Designing a small helical binder for a Gp49 family protein

The target is a bacterial Gp49 family protein, and the sequence used here may be one domain of it. The binding site lies mostly on its beta strands, where hydrophobic and aromatic side chains sit among charged ones.

Target sequence: MTEQEIENYITGNKLEAPRLTPEYIDSLIISEDYYHFPGTNIVVCCLLVKNKFGVIGESSCVSDDNFDIELGKKISFENARDKIWMLEGYLLKEKLYENASD

Starting binder, 87 residues: MSLEEILEEIDRAVDEGDAEAMQRGQIMLQQYLAEGRSEDPPRDIEILEERIERLNKRLEDMDPVNRTNLMRIIAWMVTILYRLKAQ

Structure prediction before any mutation:
């Protein structure tokens, strides 16, 4: 996703509003790290993005006798990535709003 | 700001139960992870390992808001620890 797509929409060169893609969102992630809290079924994922901002996702897996750390990592990653989706969606709307208000 | 200074501010915030200070601590840890440099990695590793163990023990007695804030602090501390060990 690009400034060009936003620019094209703003200038009327393209009538369809720009959209975030999974490929773009994933391209922002420069690192991922995990921690399993001892004595719990809680796993957290820490993501850093290119602008050095960080987000955390937590696993909400219900504990039973068969804790699965790989499932916890997957869920916590998806929860952290969902936060990036929300933040990027907000930034896109703000950019479109600012340019329309000029 | 050095890692040790950040950890001292976090210790104070946790001891006082100051949720806003704990949130600021998370931001300081993120900034350190992104831009900070350790002048003495072996010492900083020892400090992090000790504090992570100690702070984990504090989780059981905290209210839900402070527990959530502290868990996030610990996660960022562990992330920094792994980066120092990889150097």
């Amino acid at each position: 996703m690009t400034e060009q797509e936003i620019e094209n929409y703003i200038t009327g060169n393209k009538l369809e509003a720009p959209r975030l893609t999974p490929e773009y969102i994933d391209s922002l992630i420069i690192s991922e790290d995990y921690y399993h809290f001892p004595g719990t079924n809680i796993v957290v994922c820490c993501l850093l993005v290119k602008n050095k901002f960080g987000v955390i996702g937590e696993s909400s897996c219900v504990s039973d006798d068969n804790f699965d750390i790989e499932l916890g990592k997957k869920i916590s990653f998806e929860n952290a990535r969902d936060k990036i989706w929300m933040l990027e969606g907000y930034l896109l709307k703000e950019k479109l709003y600012e340019n329309a208000s000029d | 700001m050095s890692l040790e200074e950040i950890l001292e501010e976090i210790d104070r915030a946790v001891d006082e139960g100051d949720a806003e200070a704990m949130q600021r601590g998370q931001i300081m840890l993120q900034q350190y992870l992104a831009e900070g440099r350790s002048e003495d990695p072996p010492r900083d590793i020892e400090i992090l390992e000790e504090r992570i163990e100690r702070l984990n023990k504090r989780l059981e007695d905290m209210d839900p808001v402070n527990r959530t804030n502290l868990m996030r602090i610990i996660a960022w501390m562990v992330t920094i620890l792994y980066r120092l060990k990889a150097q």

All structures and outcomes here are computed, reflecting the predicted quality of the interface with no experiment behind them. Each design is made from the parent, meaning the best design so far, and compared with it. Substitutions are always in the binder, and target residues are marked as such.

Q: Binder Arg83, in helix 4, forms a salt bridge with target Asp33 and a hydrogen bond with target Ser31, while Glu35 in helix 2 has no stable contact. What does Glu35→Phe/Arg83→Glu do?

A: It scores far below the parent. Glu83 reaches target Lys52 and Leu48, but loses both original bonds and puts a negative charge near target Asp33. Phe35 makes no stable contact, so the charge reversal is the likelier cause, though it is not isolated.

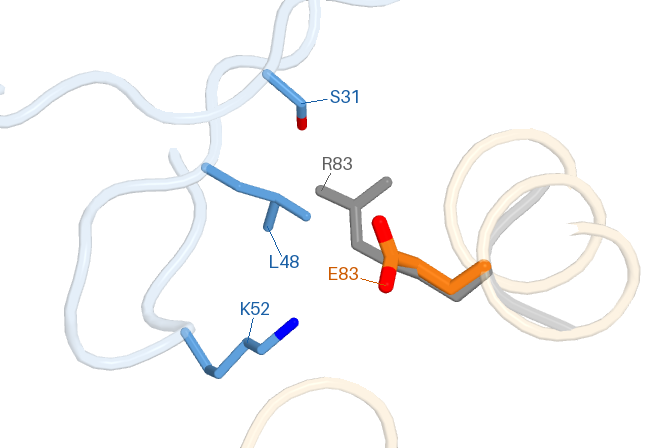
Arg83→Glu with the old binder overlaid on the new pose, showing the old side chain in gray, the new in orange, and target Ser31, Leu48 and Lys52 in blue. Only one of the repeated predictions is pictured each time, with dashes for its possible hydrogen bonds; the text follows the consensus of the predictions, so the two can differ.

Q: Met71 in helix 4 rests against target Phe37 and Ile42, and Ile47 in helix 3 has no lasting contact. How does Ile47→Leu/Met71→Val fare?

A: It ranks better, and both substitutions are carried forward. Val71 keeps the same partners, binder Gln30 gains target Phe53, and binder Ala75 replaces Arg72 against target Ile56. Compact valine may fit these loop residues better than flexible methionine, although this pair cannot apportion the credit.

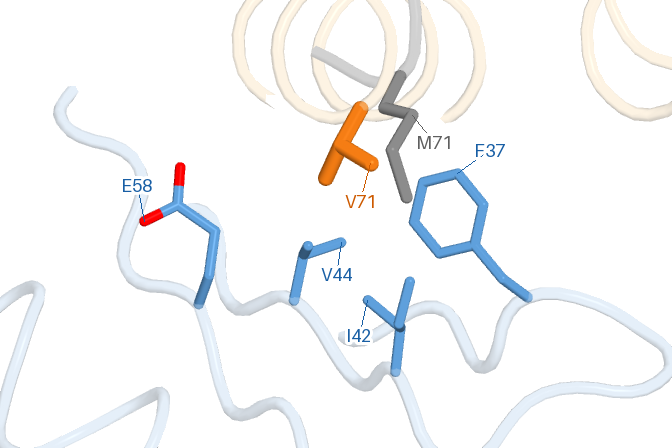
Met71→Val beside target Phe37, Ile42, Val44 and Glu58.

Q: Tyr82 in helix 4 lies against target Asp33 and hydrogen-bonds to the backbone of target Tyr34. What follows from Tyr82→Phe?

A: Predicted affinity decreases sharply. Without the hydroxyl there is no hydrogen bond, and the ring only grazes both residues. In this parent, the bond may be what keeps the ring seated.

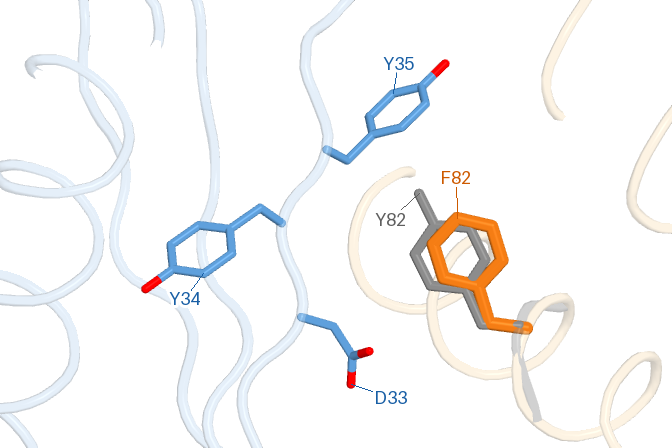
Tyr82→Phe beside target Asp33, Tyr34 and Tyr35.

Q: Thr79, one helical turn away, touches target Cys46. What about Thr79→Leu?

A: This design ranks worse. Leu79 touches target Asp33 as well as Cys46, while binder Trp76 loses its contact with that cysteine. The larger side chain may crowd its neighbor, and it offers the aspartate no polar partner.

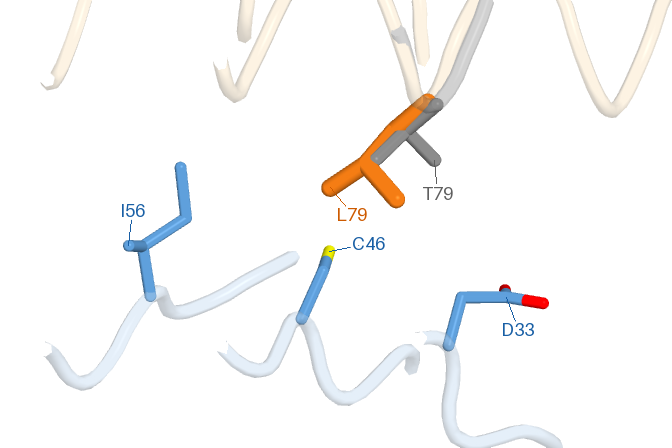
Thr79→Leu with target Asp33, Cys46 and Ile56.

Q: Trp76 in helix 4 spreads over target Cys46, Gly54, Val55 and Ile56, and Tyr82 bonds to the target backbone. How does Trp76→Tyr/Tyr82→Phe compare?

A: It scores far below the parent. Tyr76 retains only target Ile56, and Phe82 only target Asp33. A single ring probably cannot cover the surface that tryptophan does, but Tyr82→Phe alone already costs this parent heavily.

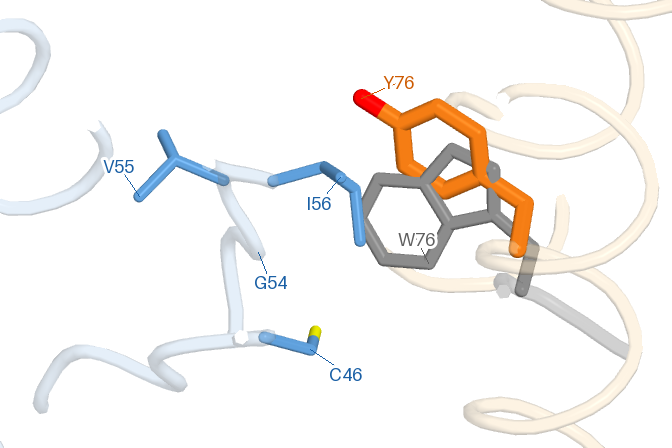
Trp76→Tyr over target Cys46, Gly54, Val55 and Ile56.

Q: Binder Leu33, in helix 2, meets target Leu48. What happens with Leu33→Gln?

A: The substitution is predicted to be harmful. Gln33 hydrogen-bonds to the backbone of target Lys52 and Gly54, but the leucine contact goes, binder Ala34 leaves target Lys52, and Trp76 leaves target Cys46. The new bonds apparently do not repay the lost packing and the cost of taking an amide out of water.

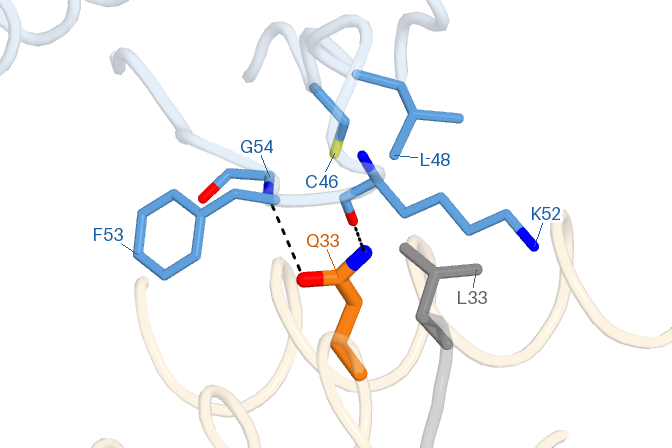
Leu33→Gln among target Cys46, Leu48, Lys52, Phe53 and Gly54.

Q: Gln30 in helix 2 touches target Phe53 and bonds to the backbone of target Gly54, while Val78 in helix 4 sits against target Tyr35. Where does Gln30→Tyr/Val78→Leu rank?

A: About level with the parent, which is kept. Both new side chains retain their aromatic partners. The backbone bond disappears, while binder Leu33 and Ala34 gain contact with target Phe53, so gains and losses may cancel.

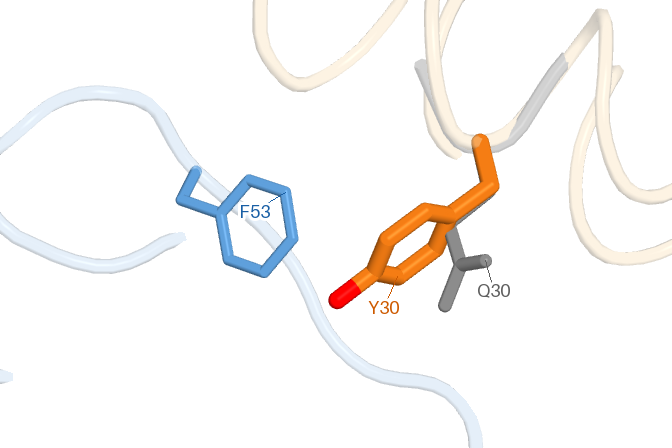
Gln30→Tyr near target Phe53, with the old binder overlaid on the new pose.

Q: Binder Ala34 in helix 2 contacts target Lys52, and binder Ile52 in helix 3 just brushes target Tyr35. What comes of Ala34→Ser/Ile52→Phe?

A: The design ranks far worse. Ser34 bonds to the backbone of target Lys52, Phe52 finds no stable partner, and binder Asn56 loses its hydrogen bond to target Tyr35. The bulky ring may disturb helix 3, but either substitution could be responsible.

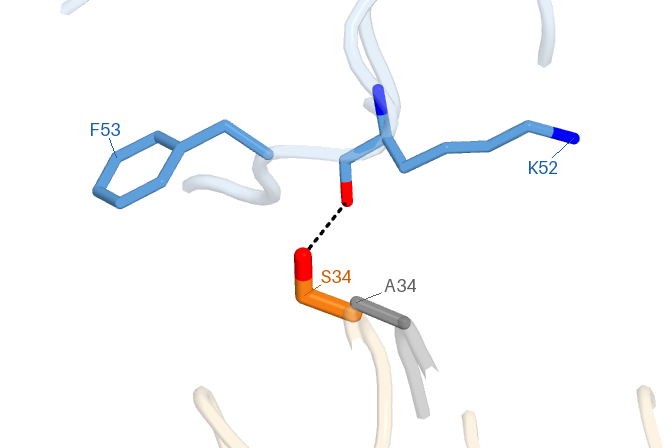
Ala34→Ser next to target Lys52 and Phe53.

Q: Ile74 in helix 4 leans on target Phe37. What is the effect of Ile74→Met?

A: There is a large decrease in predicted affinity. Met74 still touches that ring, but binder Asn56 switches its bond from target Tyr35 to the backbone of target Pro38, and binder Ala34 and Trp76 lose contacts. These scattered changes suggest that branched isoleucine helps set how the binder sits.

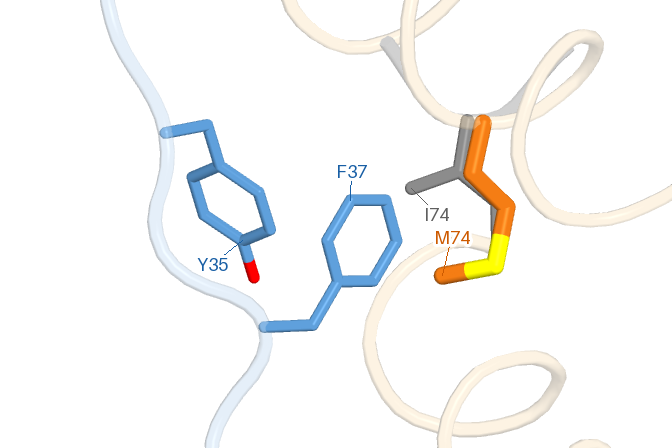
Ile74→Met against target Tyr35 and Phe37.

Q: Binder Arg83 pairs with target Ser31 and Asp33. How does Arg83→Trp score?

A: Far below the parent. Trp83 rests on target Leu48 but makes neither polar interaction, and in helix 2, Gln30 and Ala34 lose their contacts. As with glutamate, contact with the leucine seems a poor exchange for a positive charge beside the aspartate.

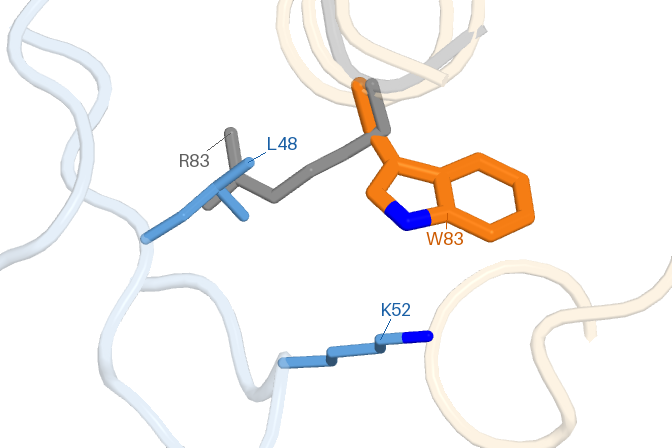
Arg83→Trp near target Leu48 and Lys52, with the old binder overlaid on the new pose.

Q: Ala75 in helix 4 touches target Val44 and Ile56. What does Ala75→Gly do?

A: Predicted affinity increases, and this design becomes the parent. Gly75 hardly reaches either residue, but Val71 gains target Glu58 and Arg72 regains target Ile56. Glycine usually costs a helix some stability, yet here removing the methyl group may let its neighbors settle closer to the strands.

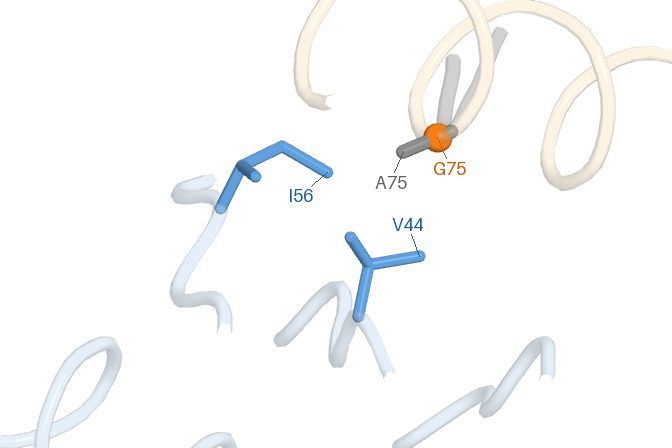
Ala75→Gly facing target Val44 and Ile56.

Q: Thr79 still touches target Cys46, and Tyr82 still meets target Asp33 and Tyr34. How does Thr79→Leu/Tyr82→Phe fare?

A: It ranks far worse. Leu79 spreads across target Cys46, Leu48, Gly54, Val55 and Ile56, and Phe82 touches target Asp33 and Cys46 without the backbone bond. Meanwhile binder Gln30 and Ala34 lose their contacts. Extra bulk at position 79 may displace helix 2, though the pair does not prove it.

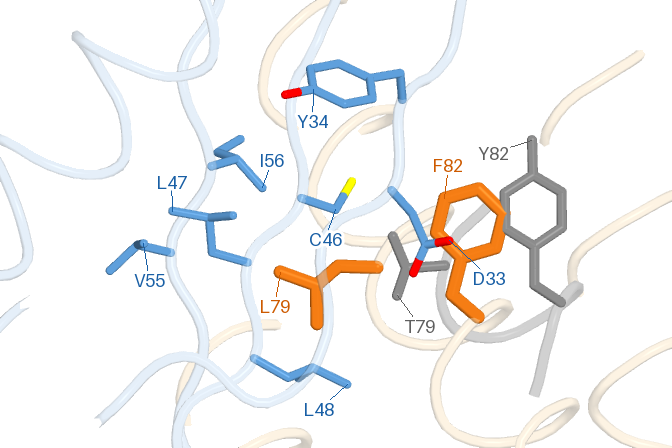
Thr79→Leu/Tyr82→Phe with target residues including Asp33, Tyr34, Cys46, Leu48 and Ile56.

Q: Ala86, near the end of helix 4, has no stable target contact. What about Ala86→Glu?

A: It is predicted to be harmless but brings no clear gain, so the parent stays. Glu86 also finds no partner, which probably explains why its charge matters so little.

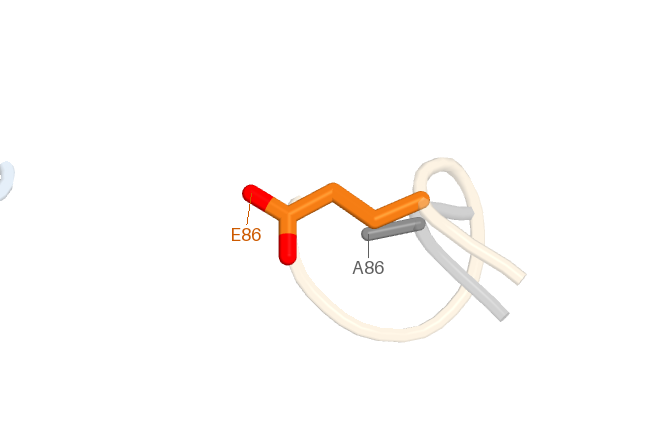
Ala86→Glu, with no target residue close enough to draw.

Q: Binder Leu33 now only skims target Cys46 and Leu48, while Tyr82 keeps its bond to target Tyr34. Where does Leu33→Gln/Tyr82→Phe land?

A: It scores below the parent. Gln33 again bonds to the backbone of target Lys52 and Gly54, and Phe82 touches target Asp33 and Cys46, but binder Gln30 and Ala34 lose their contacts. This resembles the result for Leu33→Gln alone, suggesting that its bonds come at its neighbors' expense.

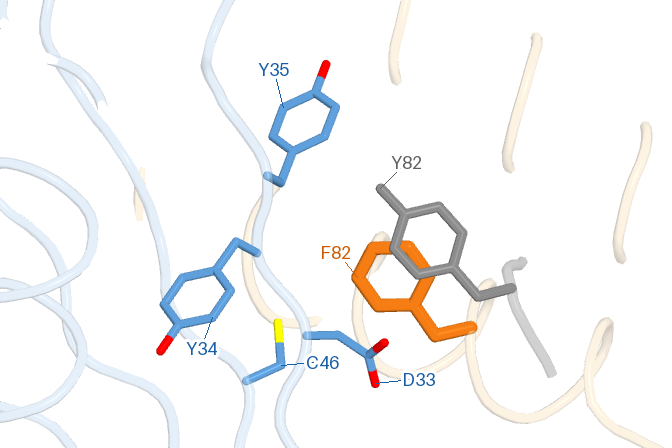
Tyr82→Phe near target Asp33, Tyr34, Tyr35 and Cys46.

Q: With Tyr82 contacting target Asp33 and Tyr34, what does Tyr82→Phe do by itself in the Gly75 parent?

A: It ranks about the same and is not adopted. Phe82 loses the hydrogen bond but stays against target Asp33, which it only grazes in the Ala75 background. Gly75 may let the ring sit well without its hydroxyl. The result also points to Leu79 and Gln33 as the likelier liabilities in their pairings with Phe82.

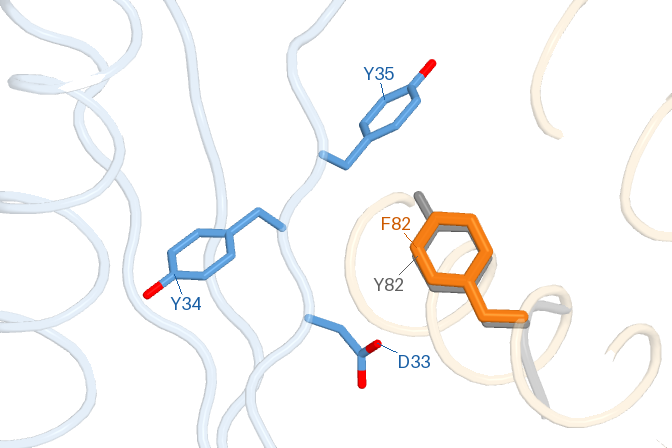
Tyr82→Phe with target Asp33, Tyr34 and Tyr35.

Q: Val71 touches target Phe37, Ile42 and Glu58. What happens on reverting it with Val71→Met?

A: Predicted affinity decreases. Met71 keeps the hydrophobic partners but not the glutamate. Farther off, Gln30 leaves target Phe53, Thr79 leaves target Cys46, and Tyr82 loses its backbone bond. This isolates a benefit of valine in this parent, plausibly because a short side chain lets helix 4 lie close.

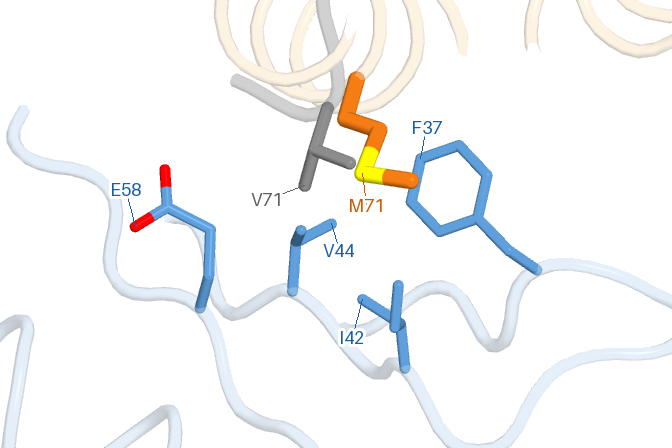
Val71→Met beside target Phe37, Ile42, Val44 and Glu58.

Q: Arg72 in helix 4 touches target Ile56 and forms a salt bridge with target Glu58, though near the like charge of target Lys83. Trp76 covers target Cys46 and Gly54 through Ile56. How does Arg72→Asn/Trp76→Leu compare?

A: The pair is predicted to be harmful. Asn72 scarcely reaches the target, and Leu76 keeps only target Gly54 and Ile56. Binder Arg67 takes over the salt bridge, but Ala34 and Thr79 lose their contacts and Tyr82 its bond. Shorter reach at either substituted position could explain the decline.

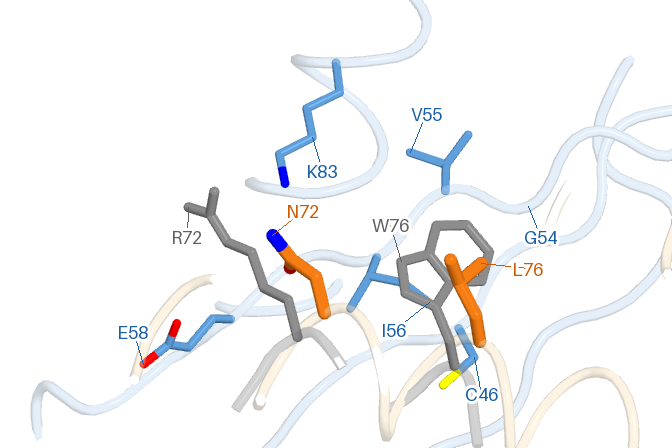
Arg72→Asn/Trp76→Leu with target Cys46, Gly54, Val55, Ile56, Glu58 and Lys83.

Q: Binder Asn56 in helix 3 hydrogen-bonds to target Tyr35, and Ala86 has no lasting partner. What results from Asn56→Ser/Ala86→Glu?

A: Predicted affinity is about unchanged, and the parent is retained. Ser56 loses the bond and only brushes target Phe37, while Glu86 stays free. Since Ala86→Glu is neutral alone, the bond appears dispensable here.

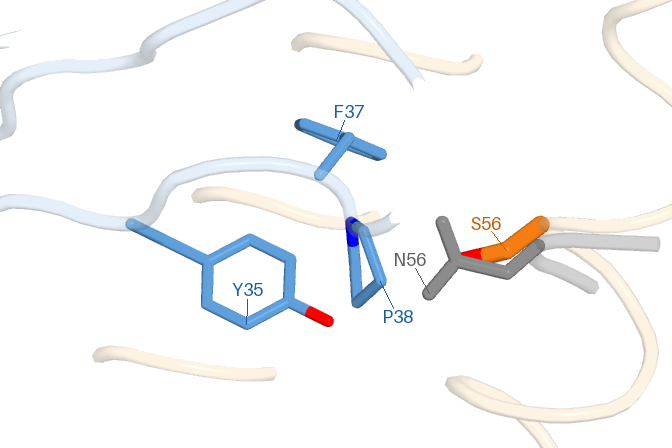
Asn56→Ser near target Tyr35, Phe37 and Pro38.

Q: Ile74 rests on target Tyr35 and Phe37, and Tyr82 engages target Asp33 and Tyr34. How does Ile74→Trp/Tyr82→Val fare?

A: It ranks far worse. The binder cannot be placed reliably on the target, so no contacts explain the result. Tryptophan may be too large for its space, or valine too short to replace a ring.

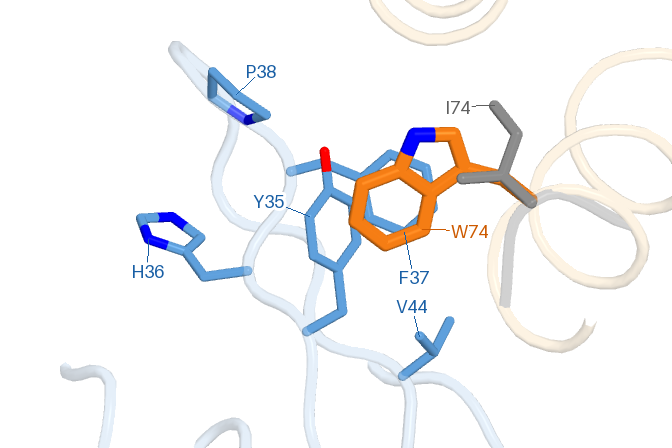
Ile74→Trp overlaid on the parent's pose, with target Tyr35, His36, Phe37, Pro38 and Val44.

The best design overall carries Ile47→Leu/Met71→Val/Ala75→Gly. It ranks far better than the starting binder, and its interface is predicted with confidence.

Final sequence: MSLEEILEEIDRAVDEGDAEAMQRGQIMLQQYLAEGRSEDPPRDIELLEERIERLNKRLEDMDPVNRTNLVRIIGWMVTILYRLKAQ

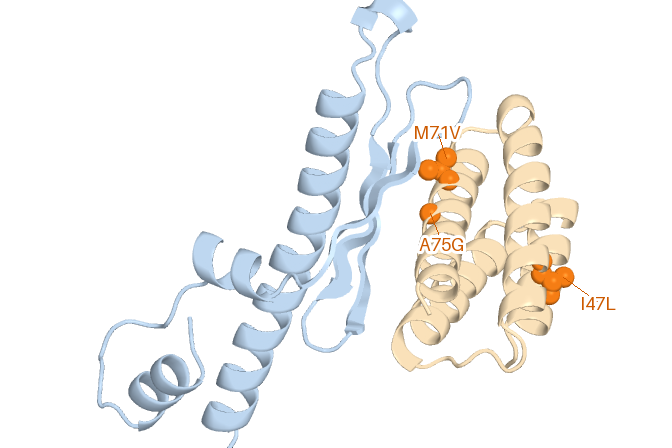
The final complex, with the target in pale blue, the binder in pale orange, and side chains that differ from the start as orange spheres.

Q: What does this target want from a binder?

A: The predictions favor a helix 4 that lies close to the strands, with compact valine at 71, glycine at 75 and threonine rather than leucine at 79. They favor isoleucine at 74 against target Tyr35 and Phe37, and arginine at 83 for target Ser31 and Asp33. A broad tryptophan at 76 and an arginine at 72 facing target Glu58 also look useful, though that evidence comes from paired substitutions. Tyrosine is the safer ring at 82, since phenylalanine is tolerated with Gly75 but not with Ala75.

Helix 2 supports the interface through Gln30 and Ala34, with leucine preferred to glutamine at 33. Binder positions 30, 56, 78 and 86 accept the alternatives tried. The predictions argue against adding bulk at 71, 75 or 79, replacing Ile74 with methionine, removing the positive charge at 83, or gaining a new contact at the price of the packing around it.